Client: My target is an FeS cluster biogenesis domain-containing protein from Rhabditina. Where does this 93-residue minibinder sit on it?

Target: MSLGRFANSLRFLPSLRLYSSRLIPQGDLILTKAAKQRLDEILSPEEKLRIEVEGGGCAGFEYKIRLDTTVAPDDLVVKDGEKELVVVDEMSLGYIRGSTVDYVEDLMKASFRVLANPLAEKGCSCGTSFAMK

Starting binder: SIKSEVKRGIKKIKKVKKKAKKMSKKKRRKAMLKAAMEGIAMHRQLVNKMKKQGPKAGQAVQAFFRYLIKFILNMKGMSKEDKKEMLKMLILQ

Backbone model:
């Protein structure tokens, strides 16, 4: 019964990261039915669609979309039922608050997209870049 | 043409499906996985060709993409995890 045995017991506990997920406020990011369905079909249990805003691109900012298995303290998640589907850091959320995440199939490609961003200037033509109002 | 390549690809996959019905469970699983992976690779190649040829080729490539989605989702005897990995390769690349 040593202190080392007590410390070793802690390593068998479930990951505390799963219990510390912060939920996105309702309405801050909306998932379409198409996005929810496709994410349910492709995501492994540990995976989430990460949406980030980075500086760059033709209009000053870019949406970056990738899969990620990690959740940091400054991340917020979007759920559908019990499943966490999308993750966004606090800073990025400030650029996209009120947006819709959709799954779109057009003739050139199929992709997840950030649409209807109320904070973005209208008329951006590249679809992956935006200017703040 | 890209349209004829799509038709050939779908026909090849359908032929594998037909043959696979007569195979043992293990052999069927391998054949169907191979067909899915070849289809995904072919779709990637066709997307690259489509970028050079414009919207009419895009309709054929989109039809092939949708066919592959359904083919992967409906594969019997394949684990959910394997299906998810194939769909990620198709959709996110």
């Amino acid at each position: 019964m040593s202190l080392g045995r007590f410390a070793n017991s802690l390593r068998f506990l479930p990951s505390l990261r799963l219990y510390s997920s912060r939920l996105i406020p309702q309405g801050d990011l909306i998932l379409t039915k198409a996005a929810k369905q496709r994410l349910d079909e492709i995501l492994s249990p540990e995976e989430k669609l990460r949406i980030e805003v980075e500086g760059g691109g033709c209009a000053g900012f870019e949406y970056k979309i990738r899969l990620d298995t990690t959740v940091a303290p400054d991340d917020l998640v979007v759920k559908d039922g019990e499943k966490e589907l999308v993750v966004v850091d606090e800073m990025s959320l400030g650029y996209i608050r009120g947006s819709t995440v959709d799954y779109v199939e057009d003739l050139m490609k199929a992709s997840f997209r950030v649409l209807a961003n109320p904070l973005a200037e209208k008329g951006c033509s590249c679809g992956t870049s935006f200017a703040m109002k | 043409s890209i349209k004829s390549e799509v038709k050939r690809g779908i026909k090849k996959i359908k032929k594998v499906k037909k043959k696979a019905k007569k195979m043992s469970k293990k052999k069927r699983r391998k054949a169907m996985l191979k067909a899915a992976m070849e289809g995904i690779a072919m779709h990637r190649q066709l997307v690259n060709k489509m970028k050079k040829q414009g919207p009419k080729a895009g309709q054929a490539v989109q039809a092939f993409f949708r066919y592959l989605i359904k083919f992967i989702l409906n594969m019997k005897g394949m684990s959910k995890e394997d299906k998810k990995e194939m769909l990620k390769m198709l959709i996110l690349q």

Consultant: It lies across a helix, several strands and their neighbouring loops, a surface that mixes charged and hydrophobic side chains. All structures and outcomes here are computed predictions, and real binding may differ.

Client: The first mutant has G58A and I69D. In the binder's third helix, Gly58 grazes target Leu107 and Ile69 grazes target Arg38. What happens?

Consultant: The modelled interface improves greatly, and this becomes the running best. Asp69 forms a salt bridge with Arg38, while Ala58 still only brushes Leu107. Pairing the charges probably helps, and alanine generally suits a helix better than glycine, but the two effects cannot be separated here.

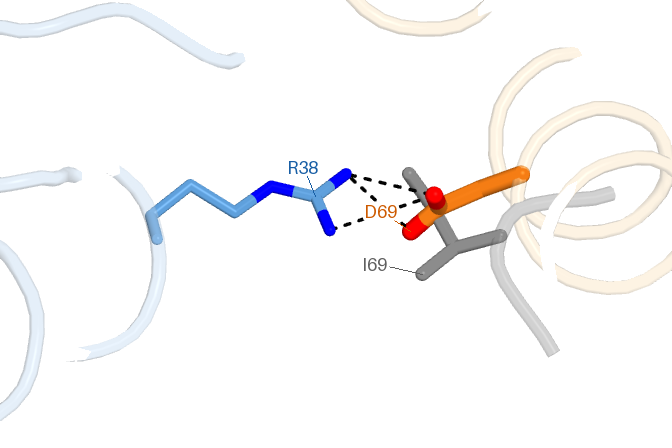
I69D beside target Arg38, with the old side chain gray, the new one orange and target residues blue. Dashes in these pictures mark polar contacts in a single prediction; a bond that most other predictions lack is treated as absent in the text.

Client: What about A58E and D69Q, replacing that light touch on Leu107 and the bridge to Arg38?

Consultant: That mutant ranks far worse, with no reliable placement on the target. Glutamine lacks the charge for a salt bridge, and glutamate puts a charge near a hydrophobic leucine, so either could be responsible.

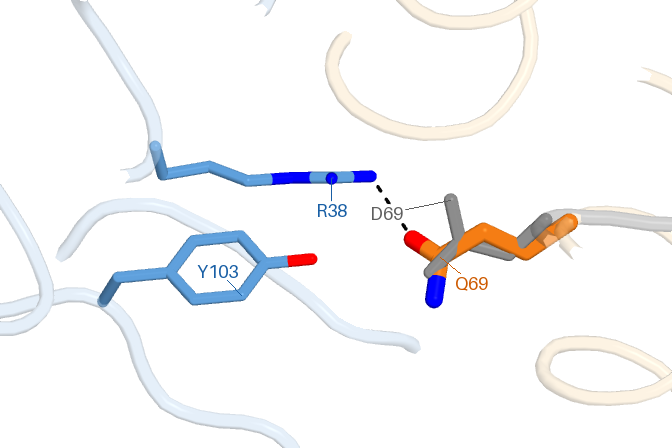
D69Q with target Arg38 and Tyr103.

Client: Binder Arg66 forms a salt bridge with target Glu105, and Leu87, in the binder's fourth helix, rests on target Ile42. How do R66H and L87R fare?

Consultant: Together they are expected to hurt badly, and no convincing complex emerges. Mostly neutral histidine would probably lose the bridge, while arginine brings charge to a hydrophobic contact.

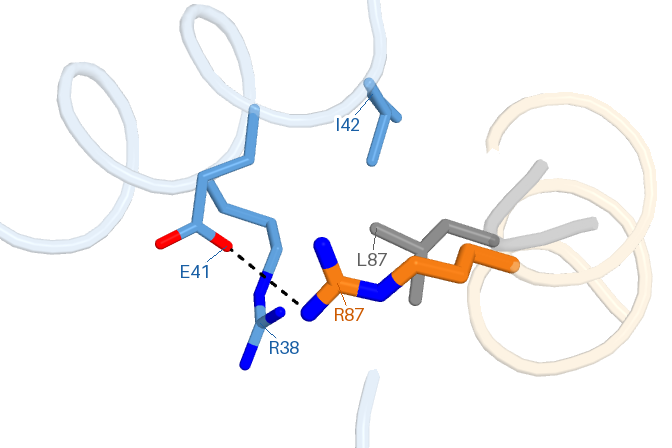
L87R with target Arg38, Glu41 and Ile42.

Client: M50A trims a methionine in the binder's second helix that lies against target Met108. What follows?

Consultant: Predicted binding is much stronger, so Ala50 joins the running best. It still touches Met108, and now binder Val47 and Ala58 do too, while binder His43 hydrogen-bonds to the Met108 backbone. The smaller side chain seems to let this target loop settle between the second and third helices.

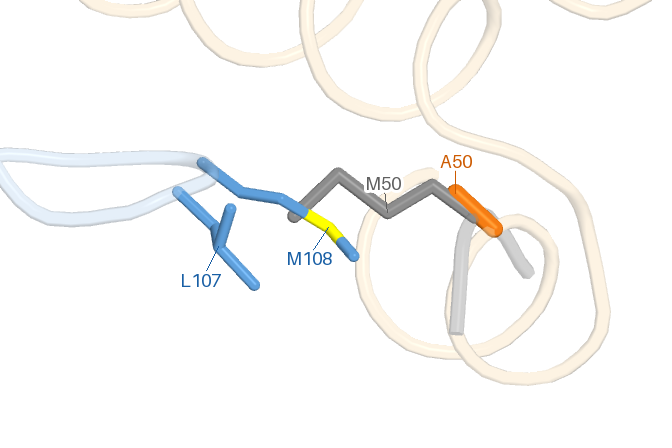
M50A with target Leu107 and Met108.

Client: D69E keeps the charge of the aspartate that pairs with target Arg38 but adds a carbon. Does that matter?

Consultant: The modelled interface deteriorates sharply. Glu69 keeps the salt bridge, packs against Arg38 and adds a hydrogen bond to target Tyr103, so the contacts do not explain the loss. Perhaps the longer, more flexible side chain fits the gap less well.

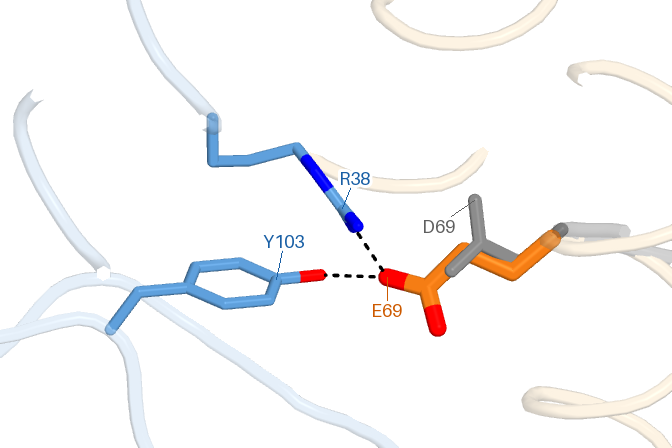
D69E with target Arg38 and Tyr103.

Client: Binder Gln62, in the third helix, hydrogen-bonds to the backbone of target Asp106 and Lys109 and lies against Met108 and Lys109. Suppose Q62V comes with D69S at the Arg38 bridge?

Consultant: The pair is expected to reduce affinity greatly, and the binder's position becomes uncertain. Valine's side chain cannot hydrogen-bond and serine has no charge, so two separate anchors may go at once.

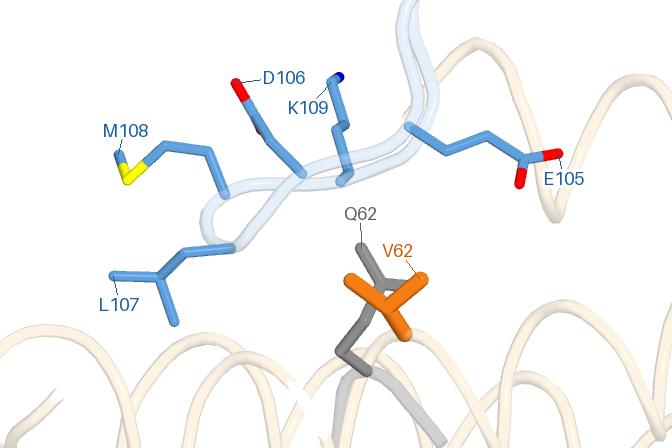
Q62V with the target stretch from Glu105 to Lys109.

Client: Q62E changes the same loop-binding glutamine. It comes with K88T, at a fourth-helix lysine that bridges to target Glu47, hydrogen-bonds to Ser44 and lies along Ile42 and Leu67. What is the result?

Consultant: Predicted binding is far weaker, and the binder shifts. Glu62 loses the backbone hydrogen bonds and sits near the like charge of target Glu105, while Thr88 makes no lasting contact. Repulsion and lost reach plausibly both contribute.

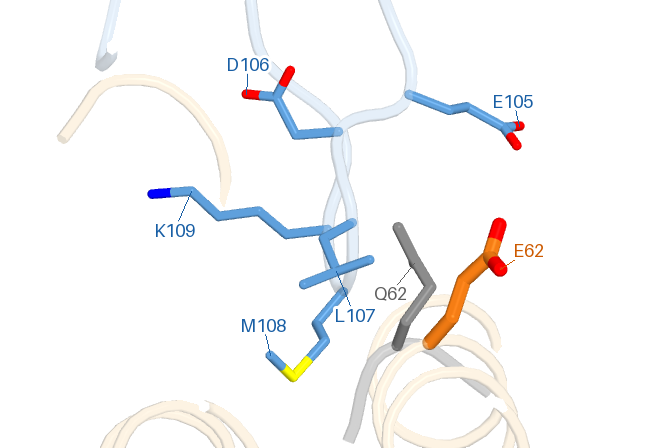
Q62E with target Glu105, Asp106, Leu107, Met108 and Lys109.

Client: And Q62N with D69M, again changing the binder's links to the loop backbone and to Arg38?

Consultant: This ranks far worse and yields no dependable binding geometry. Asparagine keeps the amide but may fall short of the loop, and methionine cannot form a salt bridge. Neither can be blamed alone.

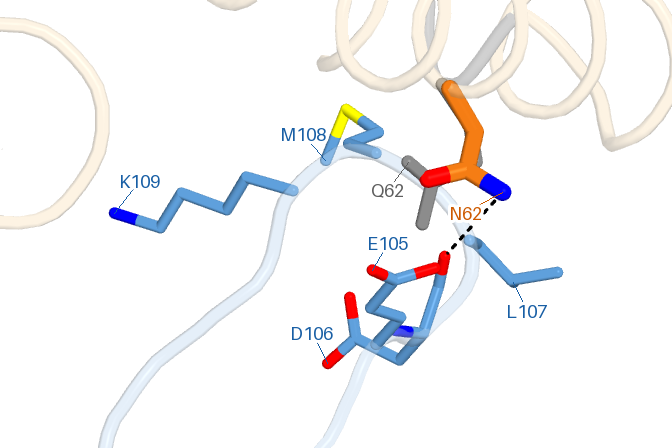
Q62N with target residues Glu105 through Lys109.

Client: Binder Phe65, in the third helix, rests on target Lys109 and Ala110. What if F65L accompanies K88R, at the lysine that meets target Ser44 and Glu47?

Consultant: They are expected to hurt severely, leaving the binder without a trustworthy placement. Both substitutions look conservative, but leucine offers less surface than the ring, and arginine's broad tip may not fit where lysine's does.

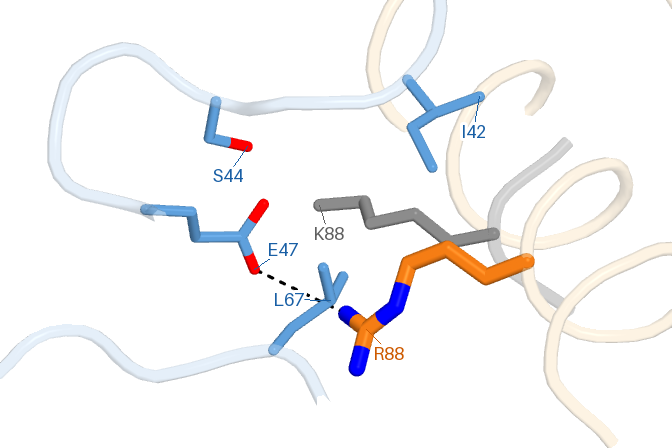
K88R with target Ile42, Ser44, Glu47 and Leu67.

Client: Binder Lys84, in the fourth helix, touches target Glu41, Ile42 and Leu43 and hydrogen-bonds to the Leu43 backbone, though it sits near target Lys83. How does K84I do?

Consultant: The modelled interface deteriorates greatly. Ile84 touches only Ile42, and binder Lys88 no longer packs against target Glu47. Lysine's reach and hydrogen bond apparently outweigh any repulsion from the nearby positive charge.

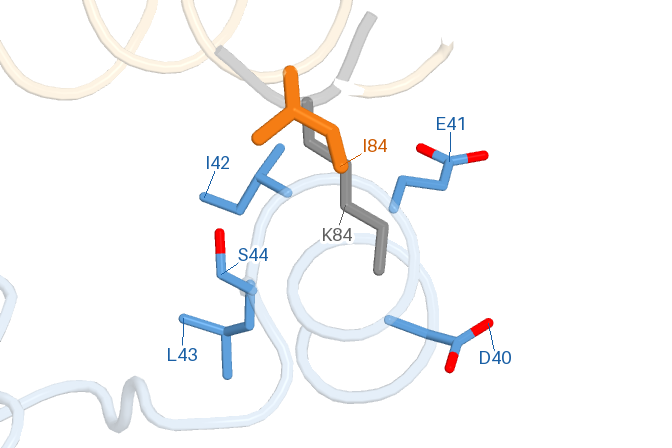
K84I with the target stretch from Asp40 to Ser44.

Client: Consider M75S with L92F. Met75 is in a binder loop with no lasting target contact, and Leu92, in the fourth helix, meets target Ile42, Leu67 and Phe112.

Consultant: This mutant is expected to enhance affinity, and both substitutions enter the running best. Phe92 keeps those partners and also reaches target Leu49, while Ser75 stays uninvolved. Filling the hydrophobic patch more fully is the likely reason, though a contribution from Ser75 cannot be excluded.

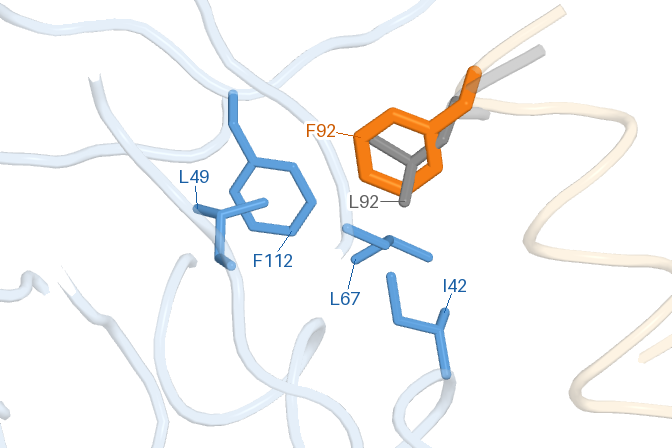
L92F with target Ile42, Leu49, Leu67 and Phe112.

Client: What of G9A and F65R? Gly9, in the binder's first helix, has no regular partner on the target, and Phe65 lies on target Lys109 and Ala110.

Consultant: The mutant ranks about the same, so the running best stands. Arg65 keeps that packing, bridges to target Glu105 and hydrogen-bonds to the backbone of Asp106, Leu107 and Met108. However, binder His43, Val61 and Gln62 lose contacts with Met108, so gains and losses may cancel.

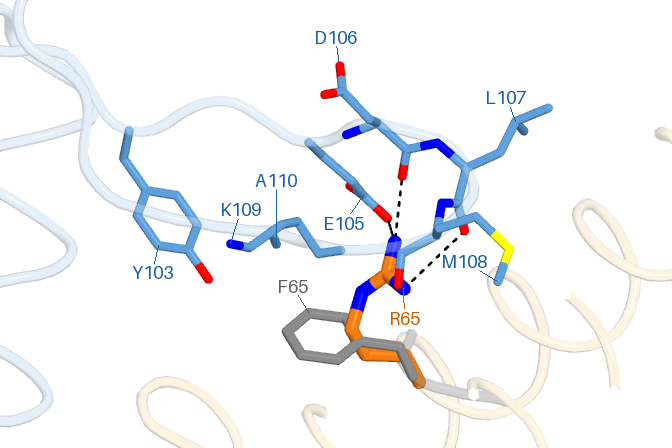
F65R with target Tyr103 and the stretch from Glu105 to Ala110.

Client: And K88N alone? In the running best, that lysine engages target Ser44, Glu47 and Leu67.

Consultant: Predicted binding is much weaker. Asn88 merely skims Leu67, the salt bridge and hydrogen bond disappear, and binder Lys84 loses its hold on target Ile42 and the Leu43 backbone. A short, neutral side chain seems unable to secure this region.

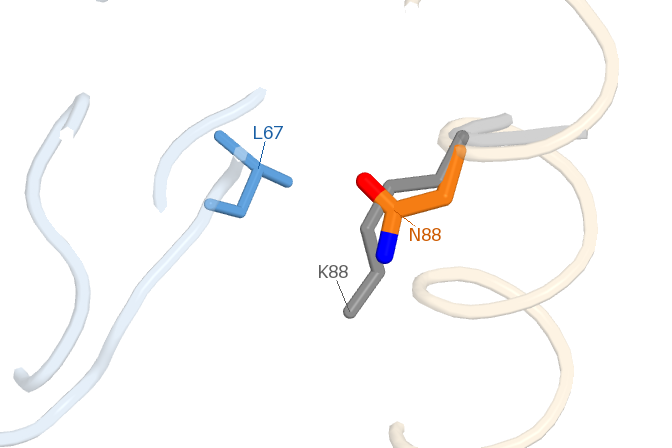
K88N with target Leu67, the old binder laid onto the new pose.

Client: Binder Ser4, in the first helix, makes no consistent target contact, while Leu87 sits against target Ile42. How do S4K and L87Y compare with the running best?

Consultant: They are expected to reduce affinity substantially. Lys4 finds no partner, Tyr87 touches target Arg38 as well as Ile42, and binder Leu73 loses target Glu41. The larger ring may crowd the target helix, but its effect is not isolated.

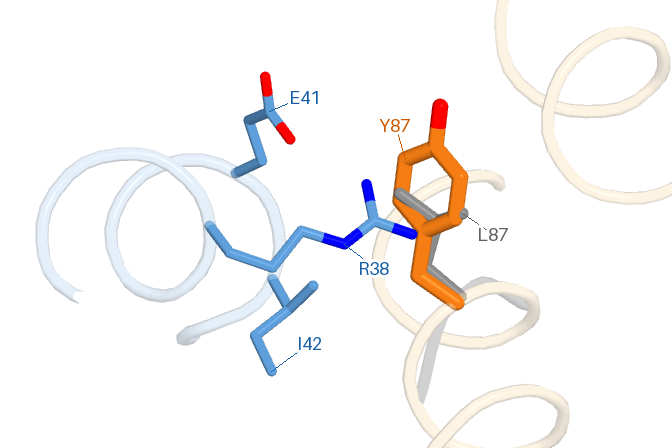
L87Y with target Arg38, Glu41 and Ile42.

Client: Then take L87D at that Ile42 contact, together with H43F, replacing the histidine that hydrogen-bonds to the target's Met108 backbone.

Consultant: That ranks far worse. Asp87 stays on Ile42 and gains a salt bridge with target Arg38. Phe43 rests on target Lys109, but the histidine's hydrogen bond is gone and binder Gln62 loses its grip on Lys109. The disturbed loop contacts, or a charge beside isoleucine, may cost more than the bridge returns.

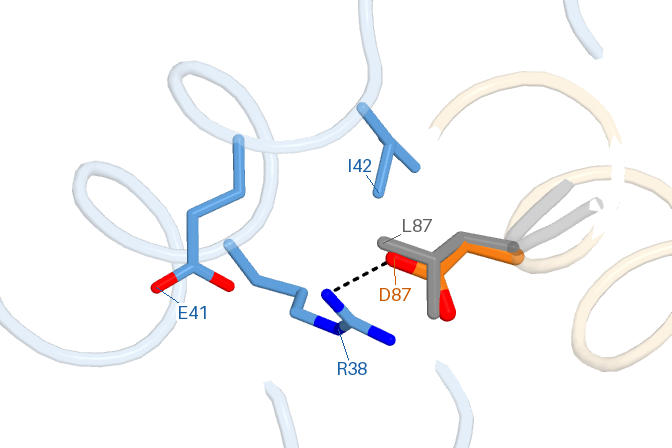
L87D with target Arg38, Glu41 and Ile42.

Client: What does D69K do to the running best, where the aspartate pairs with target Arg38?

Consultant: It is expected to hurt greatly, and no credible bound arrangement remains. Reversing the charge presumably turns attraction to Arg38 into repulsion.

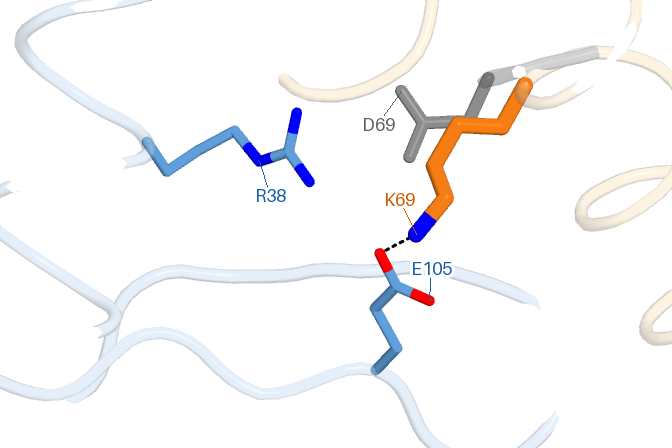
D69K with target Arg38 and Glu105.

Client: And F65W, enlarging the ring that rests on target Lys109 and Ala110?

Consultant: Predicted binding is essentially unchanged, so Phe65 stays. Trp65 has the same partners, and binder Ile91 picks up target Phe112. There appears to be room for a larger ring but little to gain from it.

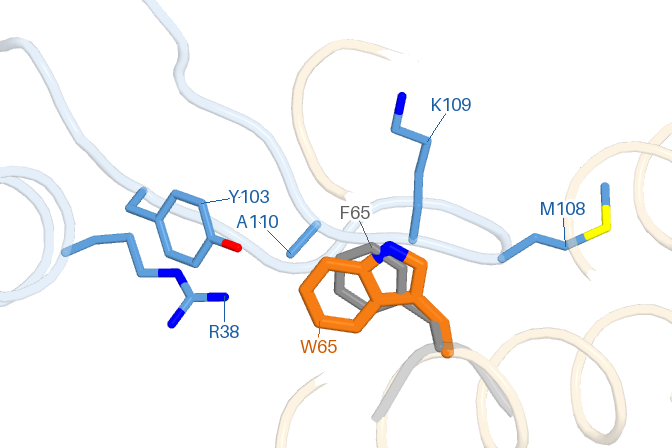
F65W with target Arg38, Tyr103, Met108, Lys109 and Ala110.

Client: Which design comes out best overall?

Consultant: The one carrying M50A, G58A, I69D, M75S and L92F. It ranks far better than the start, and its interface is predicted with confidence.

Final binder: SIKSEVKRGIKKIKKVKKKAKKMSKKKRRKAMLKAAMEGIAMHRQLVNKAKKQGPKAAQAVQAFFRYLDKFILNSKGMSKEDKKEMLKMLIFQ

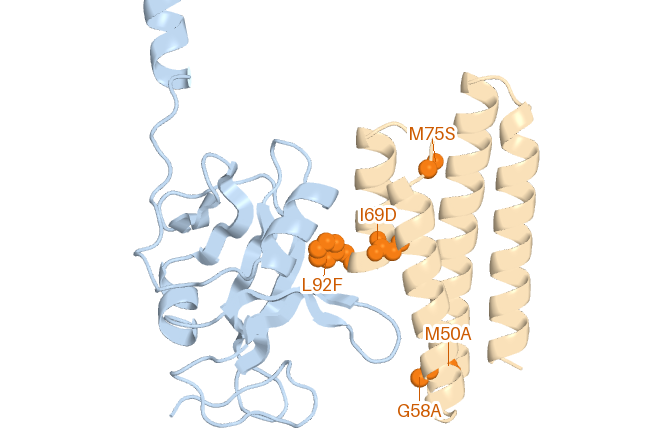
The whole final complex, with the target pale blue, the binder pale orange and side chains that differ from the start as orange spheres.

Client: So what does this target want from a binder?

Consultant: Opposite target Arg38, the predictions favor aspartate at binder position 69. Length seems to matter as well as charge, since glutamate and lysine each rank far worse.

Around the target's Met108 loop, they favor a small residue at binder position 50, with Ala58 nearby and His43 and Gln62 hydrogen-bonding to the loop backbone. Binder Arg66 pairs with target Glu105. Of these, only position 50 is changed in isolation, so the others are less certain. Position 65 appears to accept several large side chains, whether phenylalanine, tryptophan or arginine.

Along the binder's fourth helix, they favor lysines at 84 and 88, whose stems pack on the target while their tips reach the Leu43 backbone, Ser44 and Glu47. Paired substitutions also point to Leu87 against target Ile42 and to Phe92 in the patch formed by target Ile42, Leu49, Leu67 and Phe112.

The predictions argue against shortening those lysines, crowding Met108, or judging a substitution by its added contacts alone, because a new salt bridge or hydrogen bond can accompany an unchanged or much poorer modelled interface.